Scientist: The target is a 2'-5' RNA ligase family protein from Cyanophyceae: MEKSPRLYFIALLPPAELQAEVTAIKQDFADRYGSSHALKSPPHVTLQAPFKWVEEDLDRLTEPLRQFARFHDPISIALSGFGAFPPRVIYIDVEKTPELLQVQAELALDLERRLGIVDDRARGRAFSPHMTVAFKDLKRQAFKAAWPEFRDLPFAAQFTVSELTLLLHRDRQWHIYTQFPLEGEENHNA

The starting design is a 64-residue minibinder: MTFEEMVAKLKADEPLGRIYQSQGFASDEEYVVFLLALDPGGDPLWFELEEWAEENRPDLMDQV

Folding the sequences together gives this model.
Amino acid sequence: MEKSPRLYFIALLPPAELQAEVTAIKQDFADRYGSSHALKSPPHVTLQAPFKWVEEDLDRLTEPLRQFARFHDPISIALSGFGAFPPRVIYIDVEKTPELLQVQAELALDLERRLGIVDDRARGRAFSPHMTVAFKDLKRQAFKAAWPEFRDLPFAAQFTVSELTLLLHRDRQWHIYTQFPLEGEENHNA
Amino acid sequence: MTFEEMVAKLKADEPLGRIYQSQGFASDEEYVVFLLALDPGGDPLWFELEEWAEENRPDLMDQV
Repeated sequence: MEKSPRLYFIALLPPAELQAEVTAIKQDFADRYGSSHALKSPPHVTLQAPFKWVEEDLDRLTEPLRQFARFHDPISIALSGFGAFPPRVIYIDVEKTPELLQVQAELALDLERRLGIVDDRARGRAFSPHMTVAFKDLKRQAFKAAWPEFRDLPFAAQFTVSELTLLLHRDRQWHIYTQFPLEGEENHNA
Repeated sequence: MTFEEMVAKLKADEPLGRIYQSQGFASDEEYVVFLLALDPGGDPLWFELEEWAEENRPDLMDQV
């Protein structure tokens, strides 16, 4: 039987009420600026960019992720205003706390060491956390119209993420495949 | 720009060429679809790829 890999990524998701608020912003981009691609995923902060994995080997992927999550505390996230990657991306900005930067770096190292998963684009680059609200099908003209509205628009939220989320690309959308509780256990092998 | 020319440009880019070498794609089309599924993160070549694909290979854009 030929094994066909699927795409997965790993992210932190806001709580349900904030997800609804951010999804409403994505819907506003669809309604006013013709950009709906961001609705194909729940609101999220990416920790590990998409990678290929063979579905038949999913236990080899999920076991290390569960173990990683067991030994890390819930993660505090702060959202503060809007940013852009001109000419086609608008996002909610995420504060680069030492805690968030460290968790991302530790996850990346663990994925490479245990599974050979690397984000070759990110190698040697600083992690830039963000929560995208419009991209891909946000045309340059729509960006030019929209960005001045958002550039100085206040947005503030703080939340604690208690799960690491693995997302699966299926039927042209990103679905939550599974979540791993961040339990903050101490390593007892001393 | 032809499909072959775009793929050559992507493979010549250091990070994107490393993706090609490391991920084991079955075709150049699979490689391009994989790249289109990624977050562009402000990369100019990425935005060029997206716009090129909208114009020249909308069938690949439809897969993401």

All structures and outcomes discussed here are computed predictions, plausible but untested by experiment.

What's the binding verdict on G24->Q + F47->Y?

Colleague: Unfavorable: weaker predicted binding, so the starting design remains the incumbent. The binder's loop position 24 keeps its backbone hydrogen bond to target K52. In helix 4, F47 lies against the target's F85, P86, P87, R88 and V89; tyrosine keeps most of that but hydrogen-bonds to the F85 backbone instead of packing there. These small shifts don't clearly explain the decline.

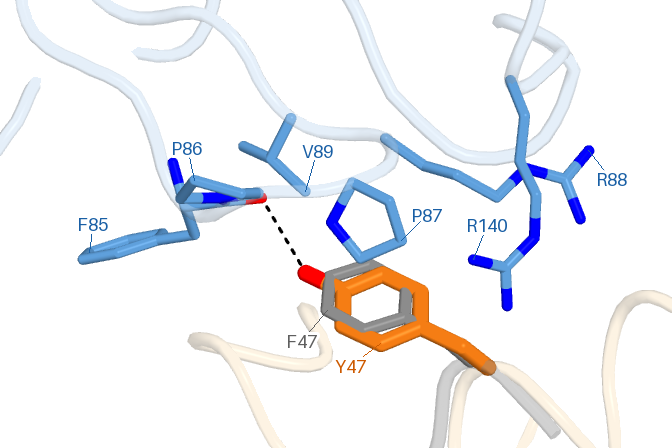
Binder edit F47->Y, with the old side chain in gray, the new one in orange, and target residues including F85, P87, R88 and V89 in blue. Each close-up shows one of several predicted models, with close polar atoms joined by dashes; some don't hold up in repeat predictions, and the text doesn't count them.

Scientist: Does L36->Q + L38->M push affinity up or down?

Colleague: Up, in the prediction, and this candidate becomes the incumbent. Q36, in helix 3, keeps the backbone hydrogen bond to target K136 and adds one through its amide, which leucine cannot do. In the following loop, M38 still touches target P50 but loses its backbone bond to K136. Binder E50 also gains a salt bridge to target R88. The new polar contacts may account for the gain.

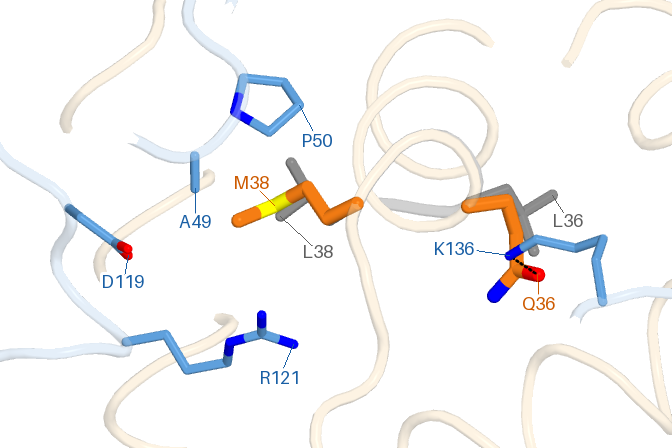
L36->Q + L38->M, with target P50, R121 and K136.

Scientist: What happens to binding with P15->E?

Colleague: It is predicted to stay put, so P15 is kept. This helix 2 proline rests on target R121, whereas glutamate forms a salt bridge with target R125 instead. The exchange appears roughly even.

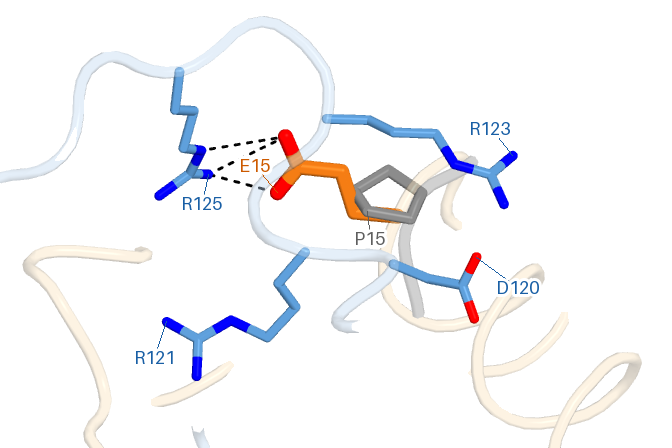
P15->E, near target D120, R121, R123 and R125.

Scientist: Describe the binding consequence of F25->W + V64->F.

Colleague: A large predicted decline. The binder's loop residue 25 leans on target K52 with either ring. At the binder's C-terminus, phenylalanine leaves valine's partner, target H37, for L7 and H169, while binder E50 loses its salt bridge to target R88. The extra bulk may shift the binder, but neither edit can be singled out.

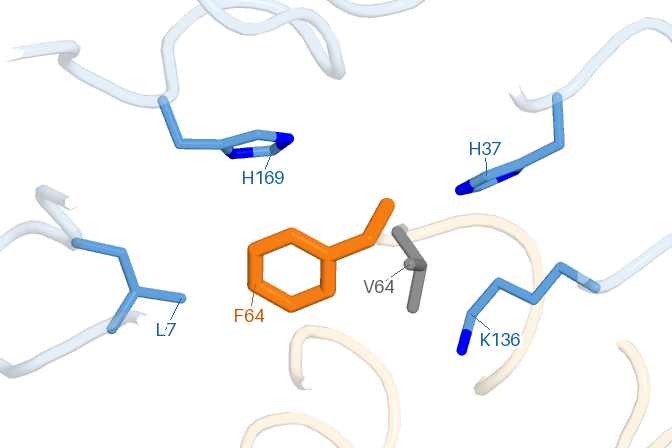
V64->F, among target L7, H37, K136 and H169.

Scientist: What's the verdict on S22->R?

Colleague: Favorable: stronger predicted binding, and R22 joins the incumbent. Serine in helix 2 offers target D120 a hydrogen bond. Arginine makes a salt bridge with it and lays its long side chain against both D120 and target V118. Charge pairing and added packing probably outweigh the nearby positive charge of target R123.

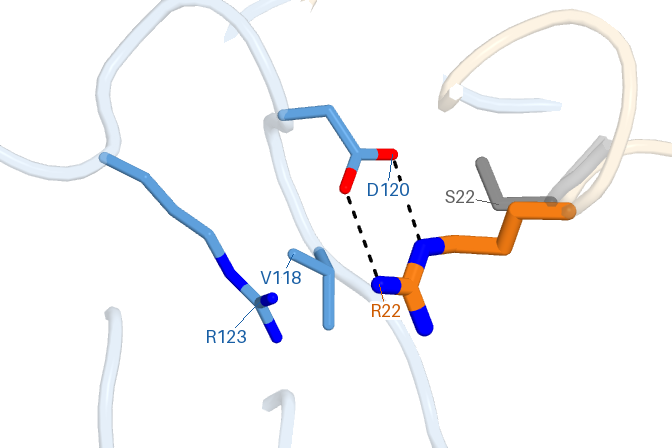
S22->R, beside target V118, D120 and R123.

Scientist: Which way does D39->T move affinity?

Colleague: Down, as modelled, so D39 stays. Both residues bond to target R121 through the loop backbone, but only aspartate hydrogen-bonds to target H130. Threonine's short, branched side chain presumably cannot stand in for that carboxylate.

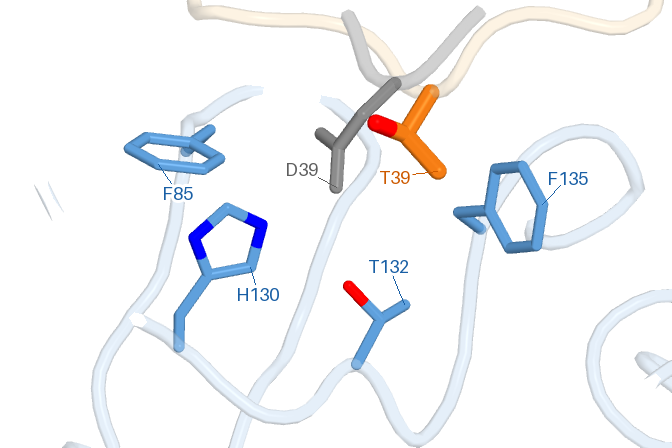
D39->T, with target F85, H130, T132 and F135.

Scientist: What happens to binding in the F47->M candidate?

Colleague: It is expected to fall, and the incumbent stands. There, the ring covers target P87, R88 and V89. Methionine settles toward target F85, P86 and P87, leaving R88 and V89, and binder E50 loses its salt bridge to R88. A looser hold around R88 may be the cost.

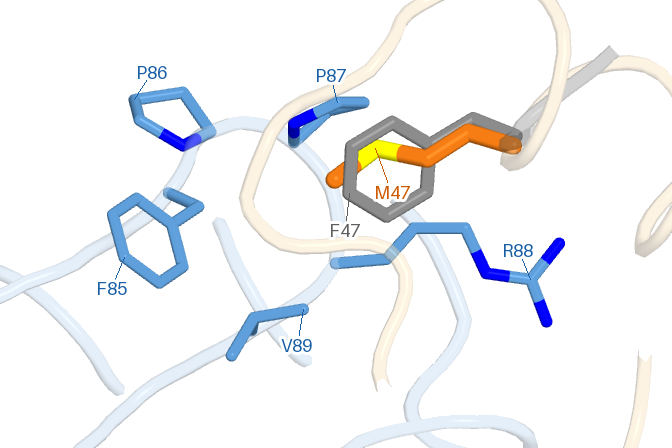
F47->M, against target F85 through V89.

Scientist: Sum up the consequence of G41->A + E51->D.

Colleague: A predicted decline. Binder loop position 41 hardly meets the target either way. E51, in helix 4, both packs against and pairs with target R88 and R140; the shorter aspartate keeps the salt bridges but loses the packing. Reach may matter here, although replacing a loop glycine could also contribute.

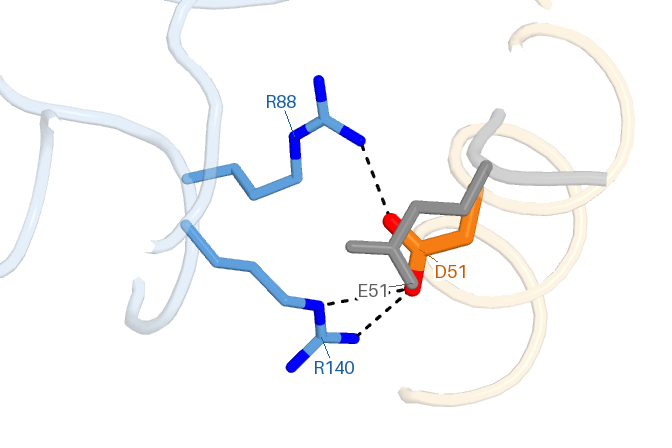
E51->D, with target R88 and R140.

Scientist: What's the binding verdict on I19->R?

Colleague: Very unfavorable: much weaker predicted binding. I19, in helix 2, nestles against target D120 and R121, which arginine only grazes. The binder's R18 and R22 also stop packing against D120. New polar contacts elsewhere don't compensate, suggesting that this spot needs compact hydrophobic packing even though its target neighbours are charged.

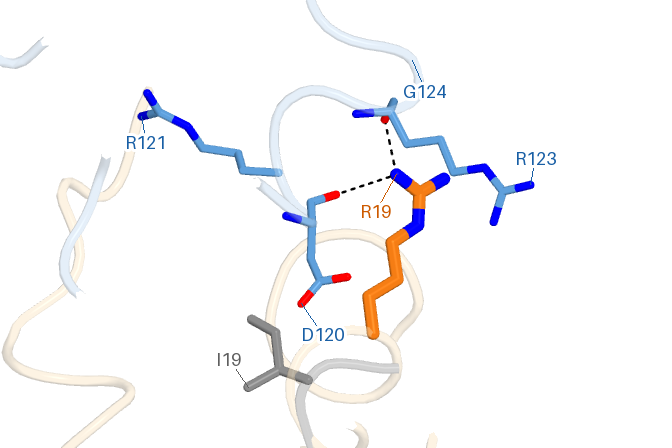
I19->R, near target D120, R121, R123 and G124.

Scientist: Does P15->L + F34->M raise or lower affinity?

Colleague: It lowers computed affinity sharply. Leucine preserves proline's contact with target R121. F34, in helix 3, spans target L7, P50, F51 and K52, and methionine lets go of P50. Binder L16 also parts from R121, and binder Q23 loses its backbone bond to K52. A poorer fit at position 34 is plausible, though the edits aren't separated.

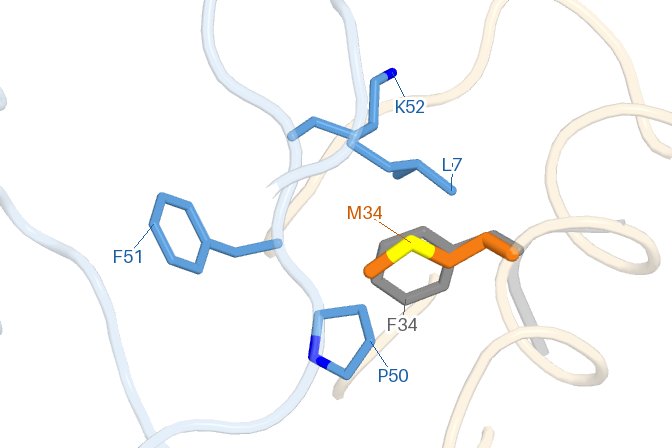
F34->M, against target L7, P50, F51 and K52.

Scientist: What happens to binding with I19->N + E50->Q?

Colleague: It is predicted to drop a long way. N19 still meets target D120 but no longer R121. In helix 4, E50 forms salt bridges with target R88 and K136, while neutral glutamine merely rests against K136. Lost hydrophobic contact and lost charge could both matter.

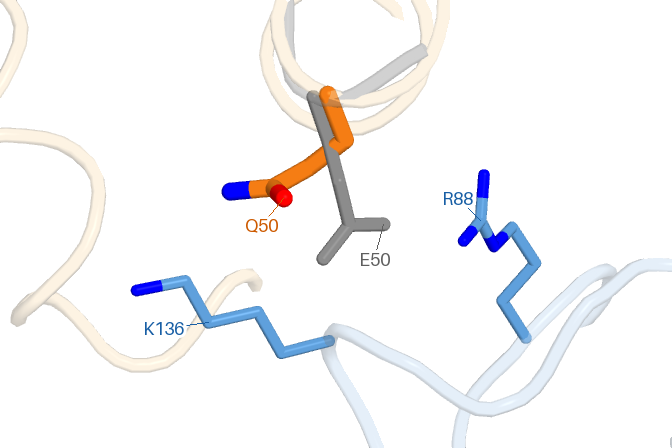
E50->Q, with target R88 and K136.

Scientist: Briefly, what is the consequence of R18->E + P40->D?

Colleague: A decline in modelled binding. Reversing the charge at helix 2 position 18 gains a salt bridge to target R123 but puts an acid beside target D120. The loop's P40 sits against target V89 and F135, with a backbone bond to target R121. Aspartate gives all that up, and seems ill suited to so nonpolar a patch.

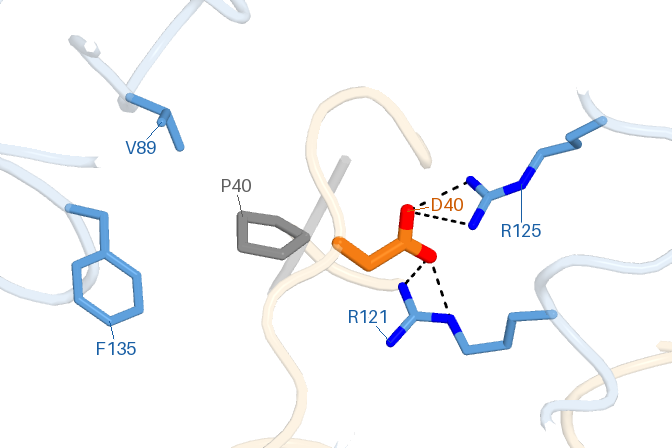
P40->D, among target V89, R121, R125 and F135.

Scientist: What's the verdict on E54->Y + D62->Y?

Colleague: Strongly unfavorable: far weaker predicted binding. E54, in helix 4, pairs with target R88, whereas tyrosine finds no lasting partner. In helix 5, position 62 trades a backbone bond to target R172 for contact with target K136 and D137. Meanwhile, K136 loses its side-chain bond with binder Q36 and its salt bridge with binder E50. Removing acids from this basic surroundings may cost more than the new packing returns.

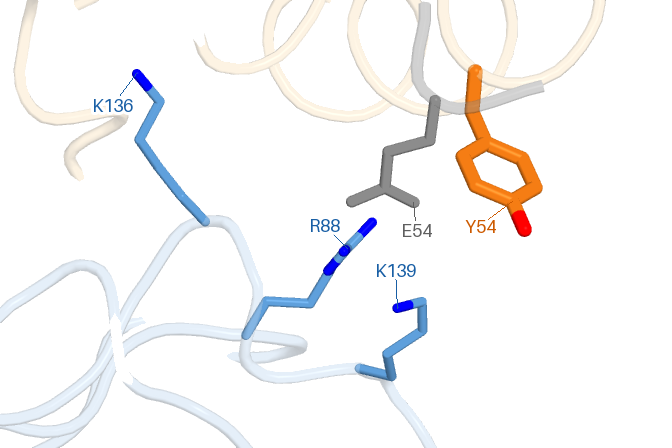
E54->Y, near target R88, K136 and K139.

Scientist: Does F34->W + E50->Q push affinity up or down?

Colleague: Far down, by prediction. Tryptophan retains target L7 and P50 but loses F51 and K52, so the bigger ring engages less of the patch. Q50 gains a hydrogen bond to the backbone of target K136 but forfeits the salt bridges to it and R88. Either edit could drive the loss.

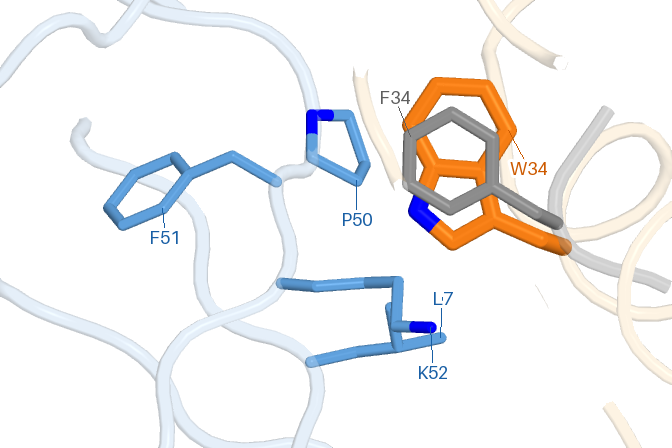
F34->W, with target L7, P50, F51 and K52.

Scientist: What happens to binding in the M38->L + W46->L candidate?

Colleague: It is expected to rise, and both edits enter the incumbent. M38 has by now moved onto target R121; restoring leucine recovers the contact with target P50 and the backbone bond to target K136. In helix 4, W46 only brushes the target, while the smaller leucine fits against R121. Both changes may help, even though binder Q36 loses its side-chain bond to K136.

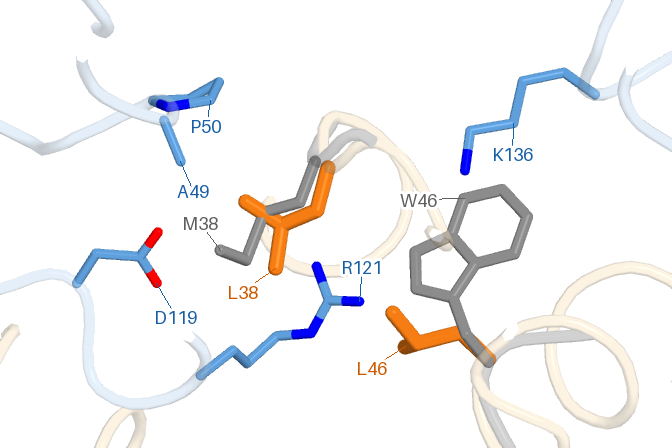
M38->L + W46->L, with target P50, R121 and K136.

Scientist: Describe the binding consequence of P15->E + F47->T in brief.

Colleague: Essentially none is predicted, so the incumbent stays. E15 keeps contact with target R121 and adds a salt bridge to target R125. Threonine touches only P87 of the target stretch that F47 covers. The bridge might offset that loss, but P15->E alone makes no real difference in the earlier design, so the contacts don't fully explain this tolerance.

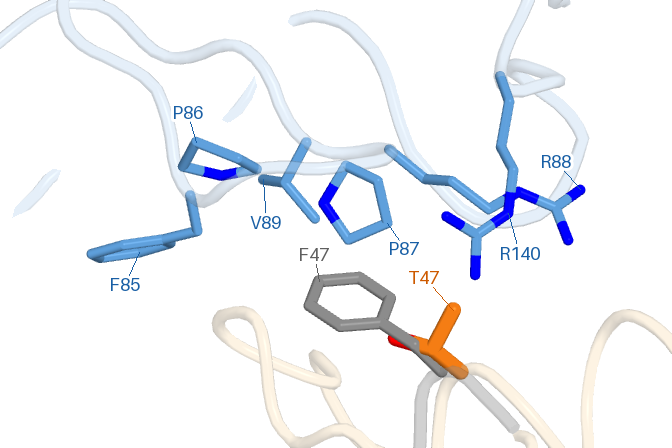
F47->T, beside target F85 through V89 and R140.

Scientist: What's the binding verdict on P15->L + V64->E?

Colleague: Unfavorable: weaker computed binding, and neither edit is kept. L15 again rests on target R121. V64 touches target H37 and bonds through its backbone to target H169, whereas glutamate scarcely engages anything. A loosened C-terminus is a reasonable explanation, though P15->L may share the cost.

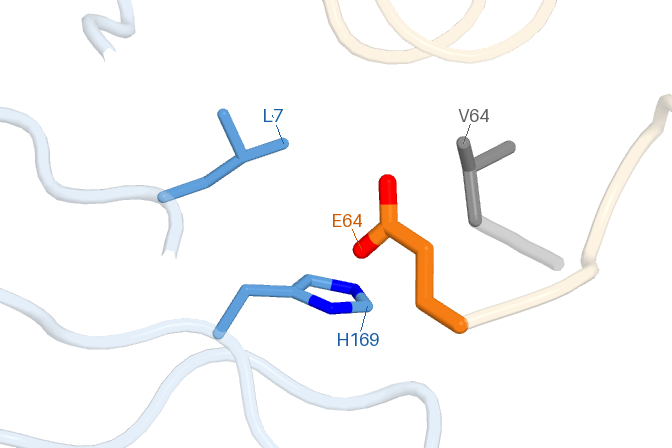
V64->E, with the old binder laid onto the new pose, near target L7 and H169.

Scientist: Which design comes out best overall?

Colleague: The one carrying S22->R + L36->Q + W46->L, with position 38 back at leucine. It is predicted to bind far better than the start, with a confidently modelled interface. Its sequence is: MTFEEMVAKLKADEPLGRIYQRQGFASDEEYVVFLQALDPGGDPLLFELEEWAEENRPDLMDQV

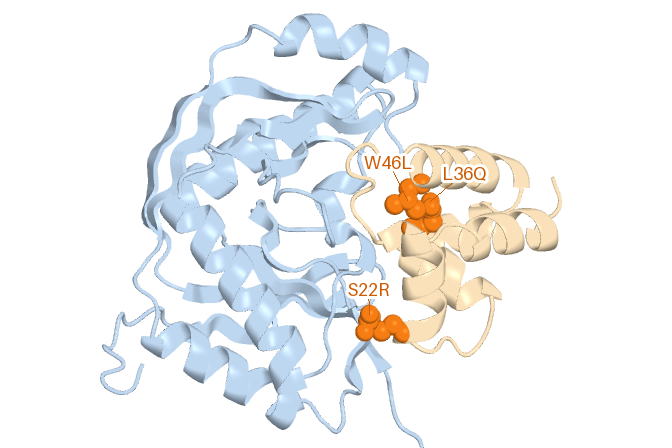
The whole final complex, with the target in pale blue, the binder in pale orange, and side chains that differ from the start as orange spheres.

Scientist: What does this target want from a binder?

Colleague: The predictions favor well-fitted nonpolar side chains combined with matched charges. Binder I19 packs against target D120 and R121, F34 against L7 and P50 through K52, and P40 against V89 and F135. Leucines at binder 38 and 46 meet target P50 and R121. Phenylalanine at binder 47 covers target F85 through V89, though threonine is tolerated alongside P15->E.

Among polar residues, they favor arginine at binder 22 for target D120, aspartate at 39 for target H130, and glutamates at 50, 51 and 54 for the basic patch of target R88, K136 and R140. Binder Q36 lies by K136, but its own contribution is uncertain.

They argue against arginine at binder 19, threonine at 39 and methionine at 47. Less certainly, because the edits come in pairs, they also discourage replacing F34 or P40, neutralizing or shortening the helix 4 glutamates, and putting a bulky or acidic residue at position 64.